Client: My target is a BolA family transcriptional regulator from Cohaesibacter gelatinilyticus: MTVKHTIEKKLNHQLQPDFLEVIDESEKHHGHGGWREGGQTHFAVKIQAKAFTDLSRVQAHRLVHEIIAEELAGPVHALRLEIIKP

My starting design is an 82-residue minibinder: QTITLSKKEAKKAFKLYKKISSEDAKEVLDFMMKEIKEAEENDIDYVVLLNIYKGAVTLTLIIDDPDDPRSYAVPVMELNNQ

Computed backbone of the complex, before any changes:
């Protein structure tokens, strides 16, 4: 299971978002001349979920970071997160 | 374990971890420091968290902008080799 799919699975399960976008933005491979394993270290996440409605912006961001803390402790080198309240 | 850093502590942490982190992490840390400067210039509040999870130290920056709420995270150190 890829890191991207793991992040998607965790966020879908925990938050049941109305919108979820997880993009692998590993900048070291702009040229695709050959397949390289070991990408998937830089991610951008955009998410909208009713679970955020009663949370402050800080609380919502903290919640998402806690859900994927294991990935941040391991394969993920950088995360950019945007949260959209419904 | 998650610790909220004061803004003074956060700036010290960014400087410290920039010195000891990989080149990849340094680039992200520089970007996050630029985001902080921009937030301060525009009177937008922000929060910096230091997270320790399974021996990894992660810095998280949350920009509390009502028009563009966003956050960034970067692992900056392993306390235990994994």
């Amino acid at each position: 299971m890829t890191v991207k799919h793991t992040i998607e699975k965790k966020l879908n399960h925990q938050l049941q978002p109305d919108f979820l976008e997880v993009i692998d933005e590993s900048e070291k491979h702009h040229g695709h001349g050959g397949w390289r394993e070991g990408g998937q270290t830089h991610f951008a996440v955009k998410i909208q979920a009713k679970a955020f409605t009663d949370l402050s912006r800080v609380q919502a961001h903290r919640l998402v970071h806690e859900i994927i803390a294991e990935e941040l402790a391991g394969p993920v080198h950088a995360l950019r997160l945007e949260i959209i309240k419904p | 374990q998650t610790i909220t850093l004061s803004k003074k502590e956060a700036k010290k942490a960014f400087k410290l971890y920039k010195k000891i982190s990989s080149e990849d992490a340094k680039e992200v840390l520089d970007f996050m420091m630029k985001e902080i400067k921009e937030a301060e210039e525009n009177d937008i509040d922000y929060v910096v968290l230091l997270n320790i999870y399974k021996g990894a130290v992660t810095l998280t920056l949350i920009i509390d902008d009502p028009d563009d709420p966003r956050s960034y995270a970067v692992p900056v150190m392993e306390l235990n080799n994994q």

What does the site look like?

Consultant: The binder's fourth strand pairs with the target strand carrying Leu79 and Leu81. Its other strands cover a helical face running from target Arg57 to Ala73, and its second helix reaches target His42 and His77. All structures and binding effects here are computed, and would need experiments to confirm them.

Client: I need a binder at least as good as the running best, currently the starting design. Does Arg70→Gln clear that bar?

Consultant: No, it is predicted to fall short. On the fourth strand, either residue only grazes target His61 and Leu81, with glutamine also brushing Arg80. Elsewhere, binder Lys54 loses its salt bridge to target Glu70, which may contribute.

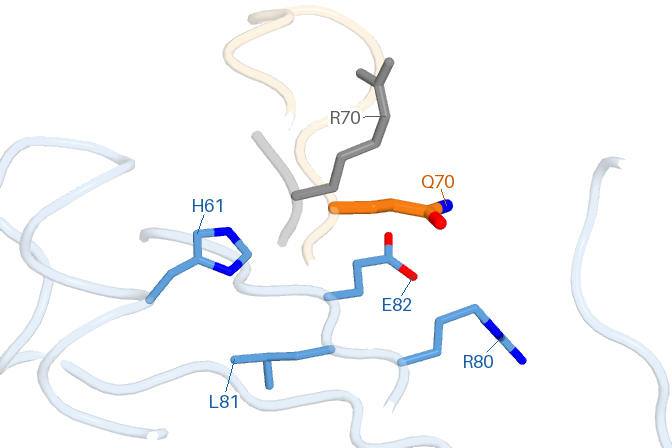
Arg70→Gln near target His61, Arg80, Leu81 and Glu82, with the old side chain gray, the new one orange and target residues blue. Throughout, dashed lines are the polar contacts of just the one model drawn; a bond that most other predictions lack is treated as absent in the text.

Client: Do Val47→Leu and Tyr53→Trp together hurt binding?

Consultant: Yes, predicted binding suffers. Both second-strand positions keep their target partners: Val58 for residue 47, and Ala69, Glu70 and Ala73 for residue 53. A backbone hydrogen bond to target Ile83 appears, but the binder's Lys54 bridge and Thr2 contact go. The extra bulk may shift the fit.

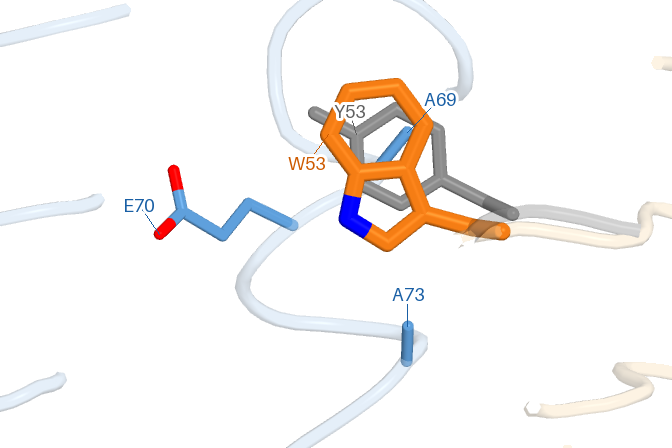
Tyr53→Trp beside target Ala69, Glu70 and Ala73.

Client: Weaker or stronger: the binder with Tyr53→Glu and Asp64→Thr?

Consultant: Much weaker, as modelled. Tyrosine's packing gives way to a negative charge near target Glu66. In a binder loop, Asp64 packs against target Arg57 and Val58 and pairs with the arginine's charge, whereas threonine hardly reaches it. Repulsion and lost attraction probably both matter.

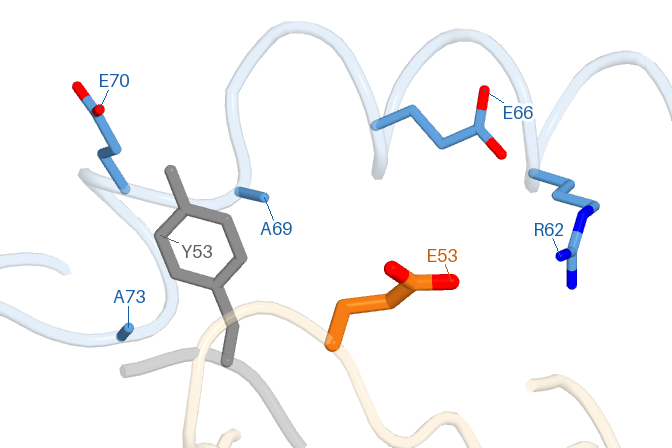
Tyr53→Glu with target Arg62, Glu66, Ala69, Glu70 and Ala73.

Client: Any binding penalty from Val47→Lys with Asp64→Glu?

Consultant: Yes, a predicted penalty. Lysine still rests on target Val58, but brings charge to a nonpolar contact. Glutamate keeps aspartate's charge yet loses the bridge to target Arg57, suggesting that length matters there.

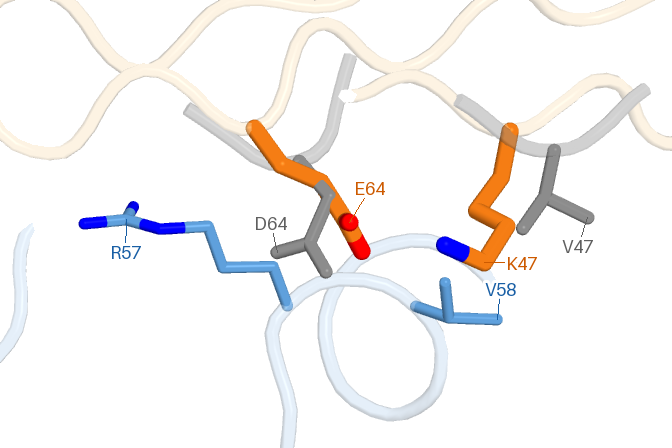
Asp64→Glu and Val47→Lys near target Arg57 and Val58.

Client: Classify the effect of Asp24→Gln with Val47→Asn on affinity: enhancing, neutral or detrimental?

Consultant: Detrimental, by prediction. From the binder's second helix, Asp24 hydrogen-bonds to target His42 and His77; glutamine touches both but bonds only to His77. Asparagine sets a polar amide against target Val58. Either replacement could be responsible.

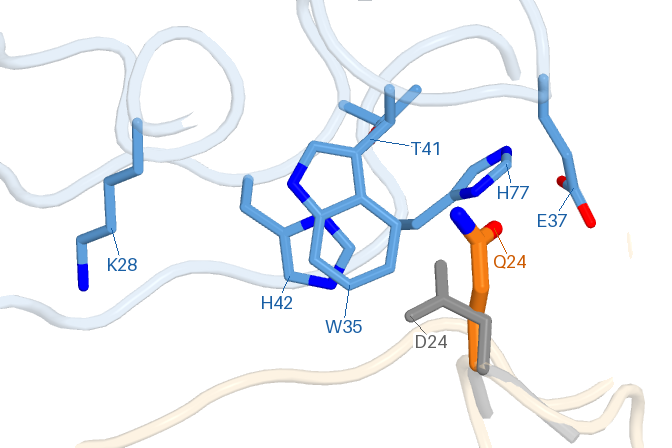
Asp24→Gln among target residues including His42 and His77.

Client: Does Asp24→Glu alone measure up to the running best?

Consultant: Yes, it roughly matches it in predicted binding. Glutamate keeps the hydrogen bonds to both target histidines and adds packing, so either acid seems suitable. The starting design remains the running best.

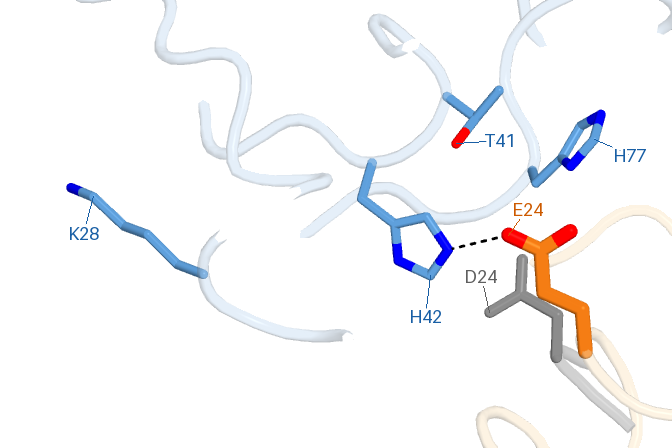
Asp24→Glu with target Lys28, Thr41, His42 and His77.

Client: Does combining Thr2→Lys and Asp64→Ala hurt?

Consultant: Yes, it is expected to hurt binding. On the first strand, residue 2 trades contact with target Arg62 for a salt bridge to Glu66. Alanine, however, has no stable target contact, and losing aspartate's grip on target Arg57 plausibly outweighs the new bridge.

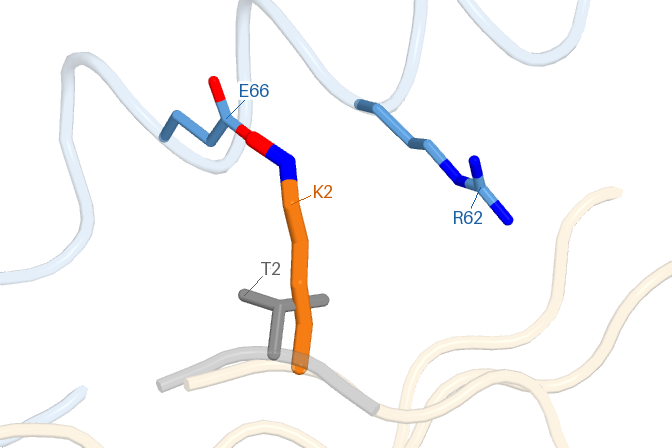
Thr2→Lys near target Arg62 and Glu66.

Client: Is the variant with Tyr53→Phe and Ile62→Lys weaker or stronger?

Consultant: Far weaker in the prediction, with no reliable bound arrangement from which to read new contacts. Ile62, on the binder's third strand, normally sits against target Val58 and His61. Burying a charge there could be costly, though removing tyrosine's hydroxyl may also count.

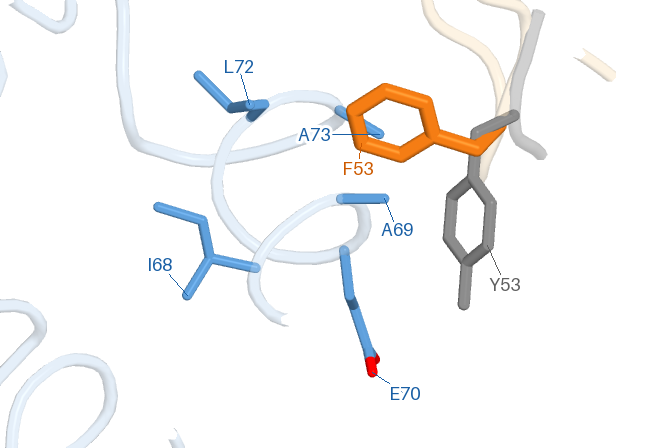
Tyr53→Phe laid onto the earlier design's pose, near target Ala69, Glu70 and Ala73.

Client: Is there a penalty for Asp24→Tyr with Ser71→Trp?

Consultant: Yes, a large computed one, and the binder cannot be placed with confidence. Its small Ser71 ordinarily hydrogen-bonds to target His61 and His65 while pairing backbones with Leu81. Tryptophan may not fit there, and tyrosine may disrupt the histidine bonds made by binder Asp24.

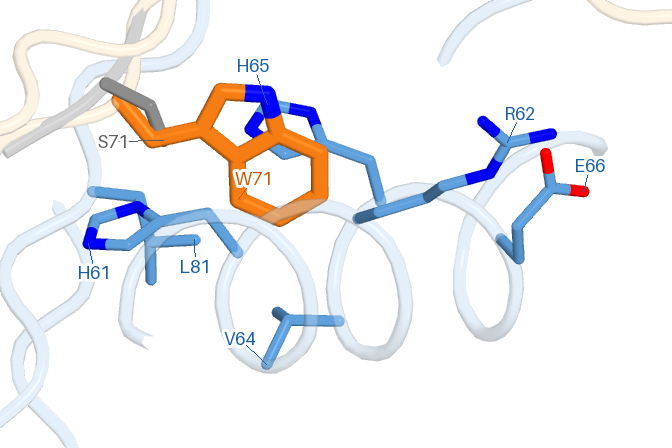
Ser71→Trp laid onto the earlier design's pose, near target His61, His65 and Leu81.

Client: How would you classify Val28→Trp with Tyr53→His?

Consultant: About neutral for predicted affinity, so neither is kept. On the second helix, tryptophan retains valine's contact with target Ala78, reaches Trp35 and hydrogen-bonds to His42. Histidine covers the same patch as tyrosine. The contacts don't explain why no gain follows.

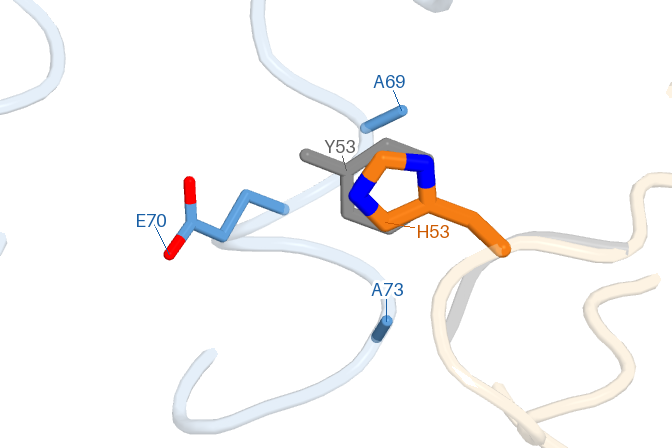
Tyr53→His beside target Ala69, Glu70 and Ala73.

Client: Is the Arg70→Tyr variant at least as good as the running best?

Consultant: No, its modelled binding falls short. Tyrosine leans on target Glu82, where arginine has only glancing contacts with His61 and Leu81. As with glutamine here, the binder's Lys54 bridge disappears, though the connection is unclear.

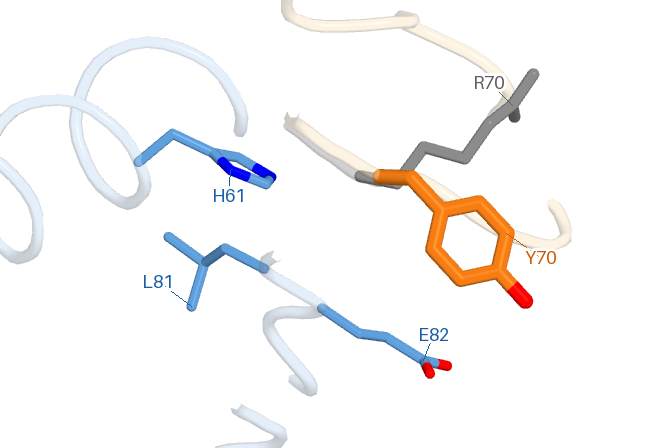
Arg70→Tyr with target His61, Leu81 and Glu82.

Client: Does Thr60→His hurt binding?

Consultant: Yes, the prediction says it does. This third-strand residue stays against target His65 and gains a hydrogen bond to it, but packing on target Arg62, Leu72 and Val76 is lost elsewhere. The larger ring may nudge the sheet out of position.

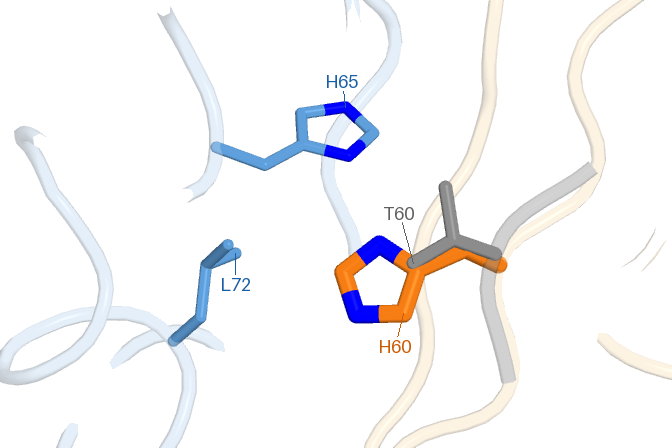
Thr60→His near target His65 and Leu72.

Client: Weaker or stronger with Pro75→Arg in the binder?

Consultant: Stronger, as computed, and this becomes the running best. Proline rests against target Val76 and His77 but has no backbone NH to donate. Arginine makes a backbone-to-backbone hydrogen bond with target His77, plus further bonds to that residue and the backbone around Gly74. Extending the fourth strand's pairing probably helps.

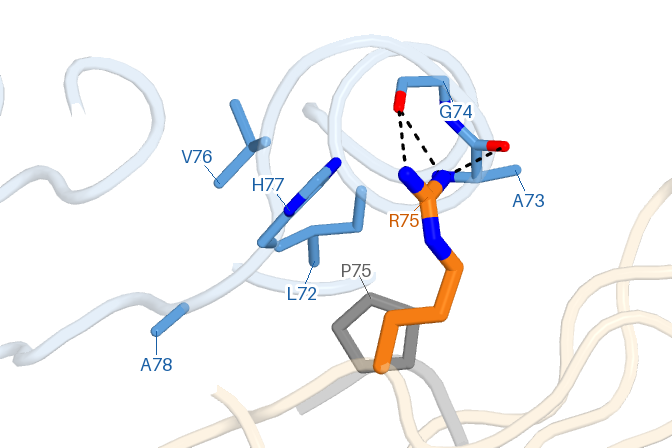
Binder Pro75→Arg with target Ala73, Gly74, Val76 and His77.

Client: Any penalty from adding Leu49→Asp and Tyr53→Leu?

Consultant: None; it's a predicted bonus, and both carry forward. On the second strand, Leu49 merely lies against target Arg62, whereas aspartate forms a salt bridge with it. Binder Leu53 covers target Ala69, Glu70 and Ala73 as tyrosine does. The charge pair is a tempting explanation, but neither replacement appears alone.

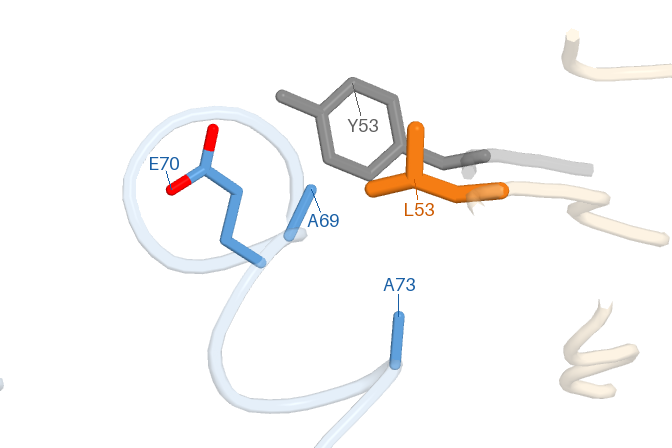
Tyr53→Leu beside target Ala69, Glu70 and Ala73.

Client: Enhancing, neutral or detrimental: Thr60→Ile with Arg75→Lys?

Consultant: Enhancing for modelled affinity, so both join the running best. Isoleucine keeps threonine's branched shape and contact with target His65, perhaps offering a better nonpolar surface. Lysine drops some of arginine's hydrogen bonds but retains those to the backbone of target Gly74 and His77. The contacts don't reveal which replacement helps.

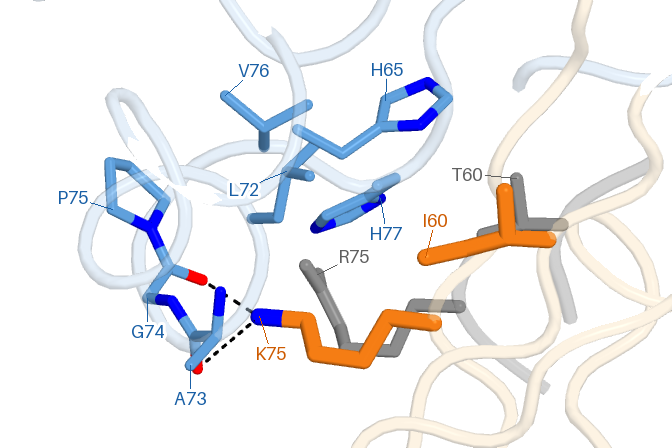
Arg75→Lys and Thr60→Ile with target His65, Ala73, Gly74 and His77.

Client: Does Tyr72→Met clear the bar that design sets?

Consultant: Yes, it is expected to bind about equally, though it isn't adopted. Both fourth-strand side chains lie along target Arg80, suggesting that the ring is dispensable.

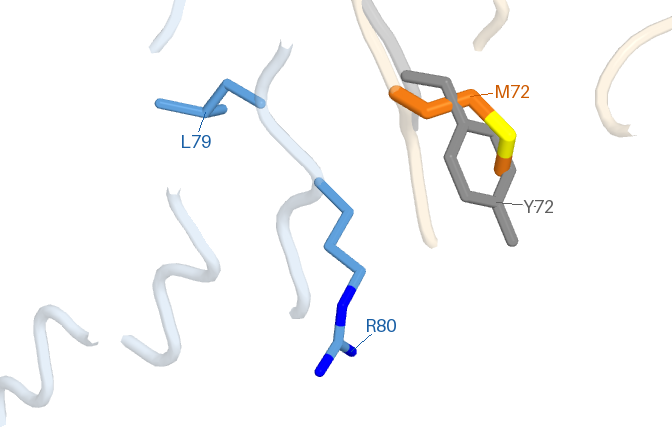
Tyr72→Met near target Leu79 and Arg80.

Client: Do Ala56→His and Ala73→Ser in the binder hurt?

Consultant: Yes, they lower predicted binding. On the third strand, histidine keeps alanine's contact with target Ala73. Serine preserves the backbone bond to target Leu79 but loses the packing on Leu72, perhaps because a hydroxyl suits that nonpolar neighbor poorly. Histidine's bulk could also contribute.

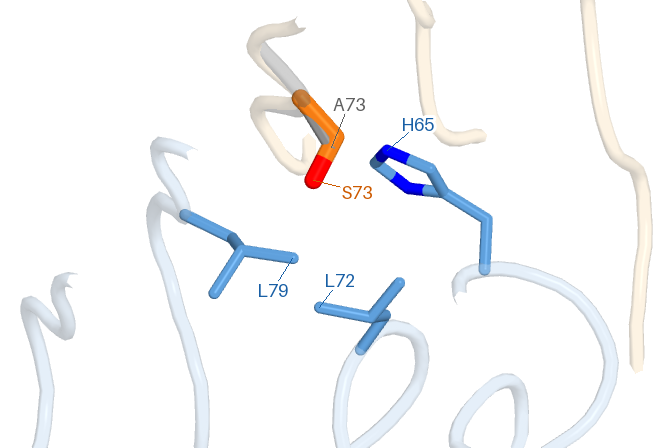
Binder Ala73→Ser with target His65, Leu72 and Leu79.

Client: Which design is best overall?

Consultant: The one carrying Leu49→Asp, Tyr53→Leu, Thr60→Ile and Pro75→Lys, which has a confidently modelled interface and is predicted to bind far better than the start: QTITLSKKEAKKAFKLYKKISSEDAKEVLDFMMKEIKEAEENDIDYVVDLNILKGAVTLILIIDDPDDPRSYAVKVMELNNQ

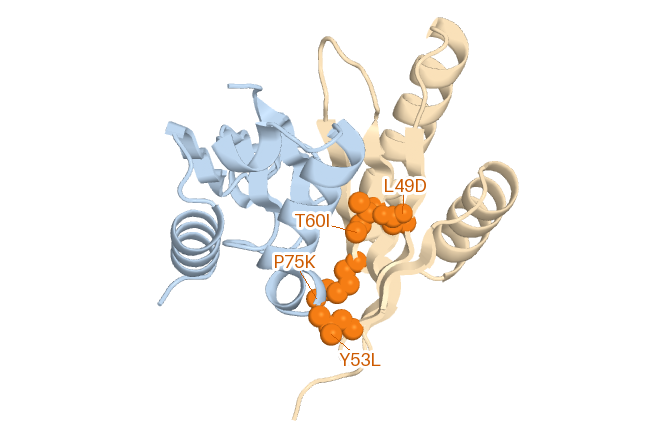
The final complex, with the target pale blue, the binder pale orange and side chains that differ from the start as orange spheres.

Client: What does this target want from a binder?

Consultant: The predictions favor a strand whose positions 71, 73 and 75 pair with the backbone of target Leu81, Leu79 and His77, with serine at 71, alanine at 73, and lysine or arginine instead of proline at 75. Over the helical face they favor moderate nonpolar side chains: binder Val47 and Ile62 at target Val58, binder Ile60 at target His65, and binder Leu53 by target Ala69 and Ala73.

Around that core, binder Asp49, Asp64 and Lys54 complement target Arg62, Arg57 and Glu70 respectively, and either acid at binder position 24 serves target His42 and His77. Binder Arg70 seems worth keeping despite its sparse contacts.

On the binder, the predictions discourage an acid at 53, lysine at 47 or 62, histidine at 60, bulk at 71 and replacing Asp64. Many of these preferences come from paired replacements, so they remain inferences.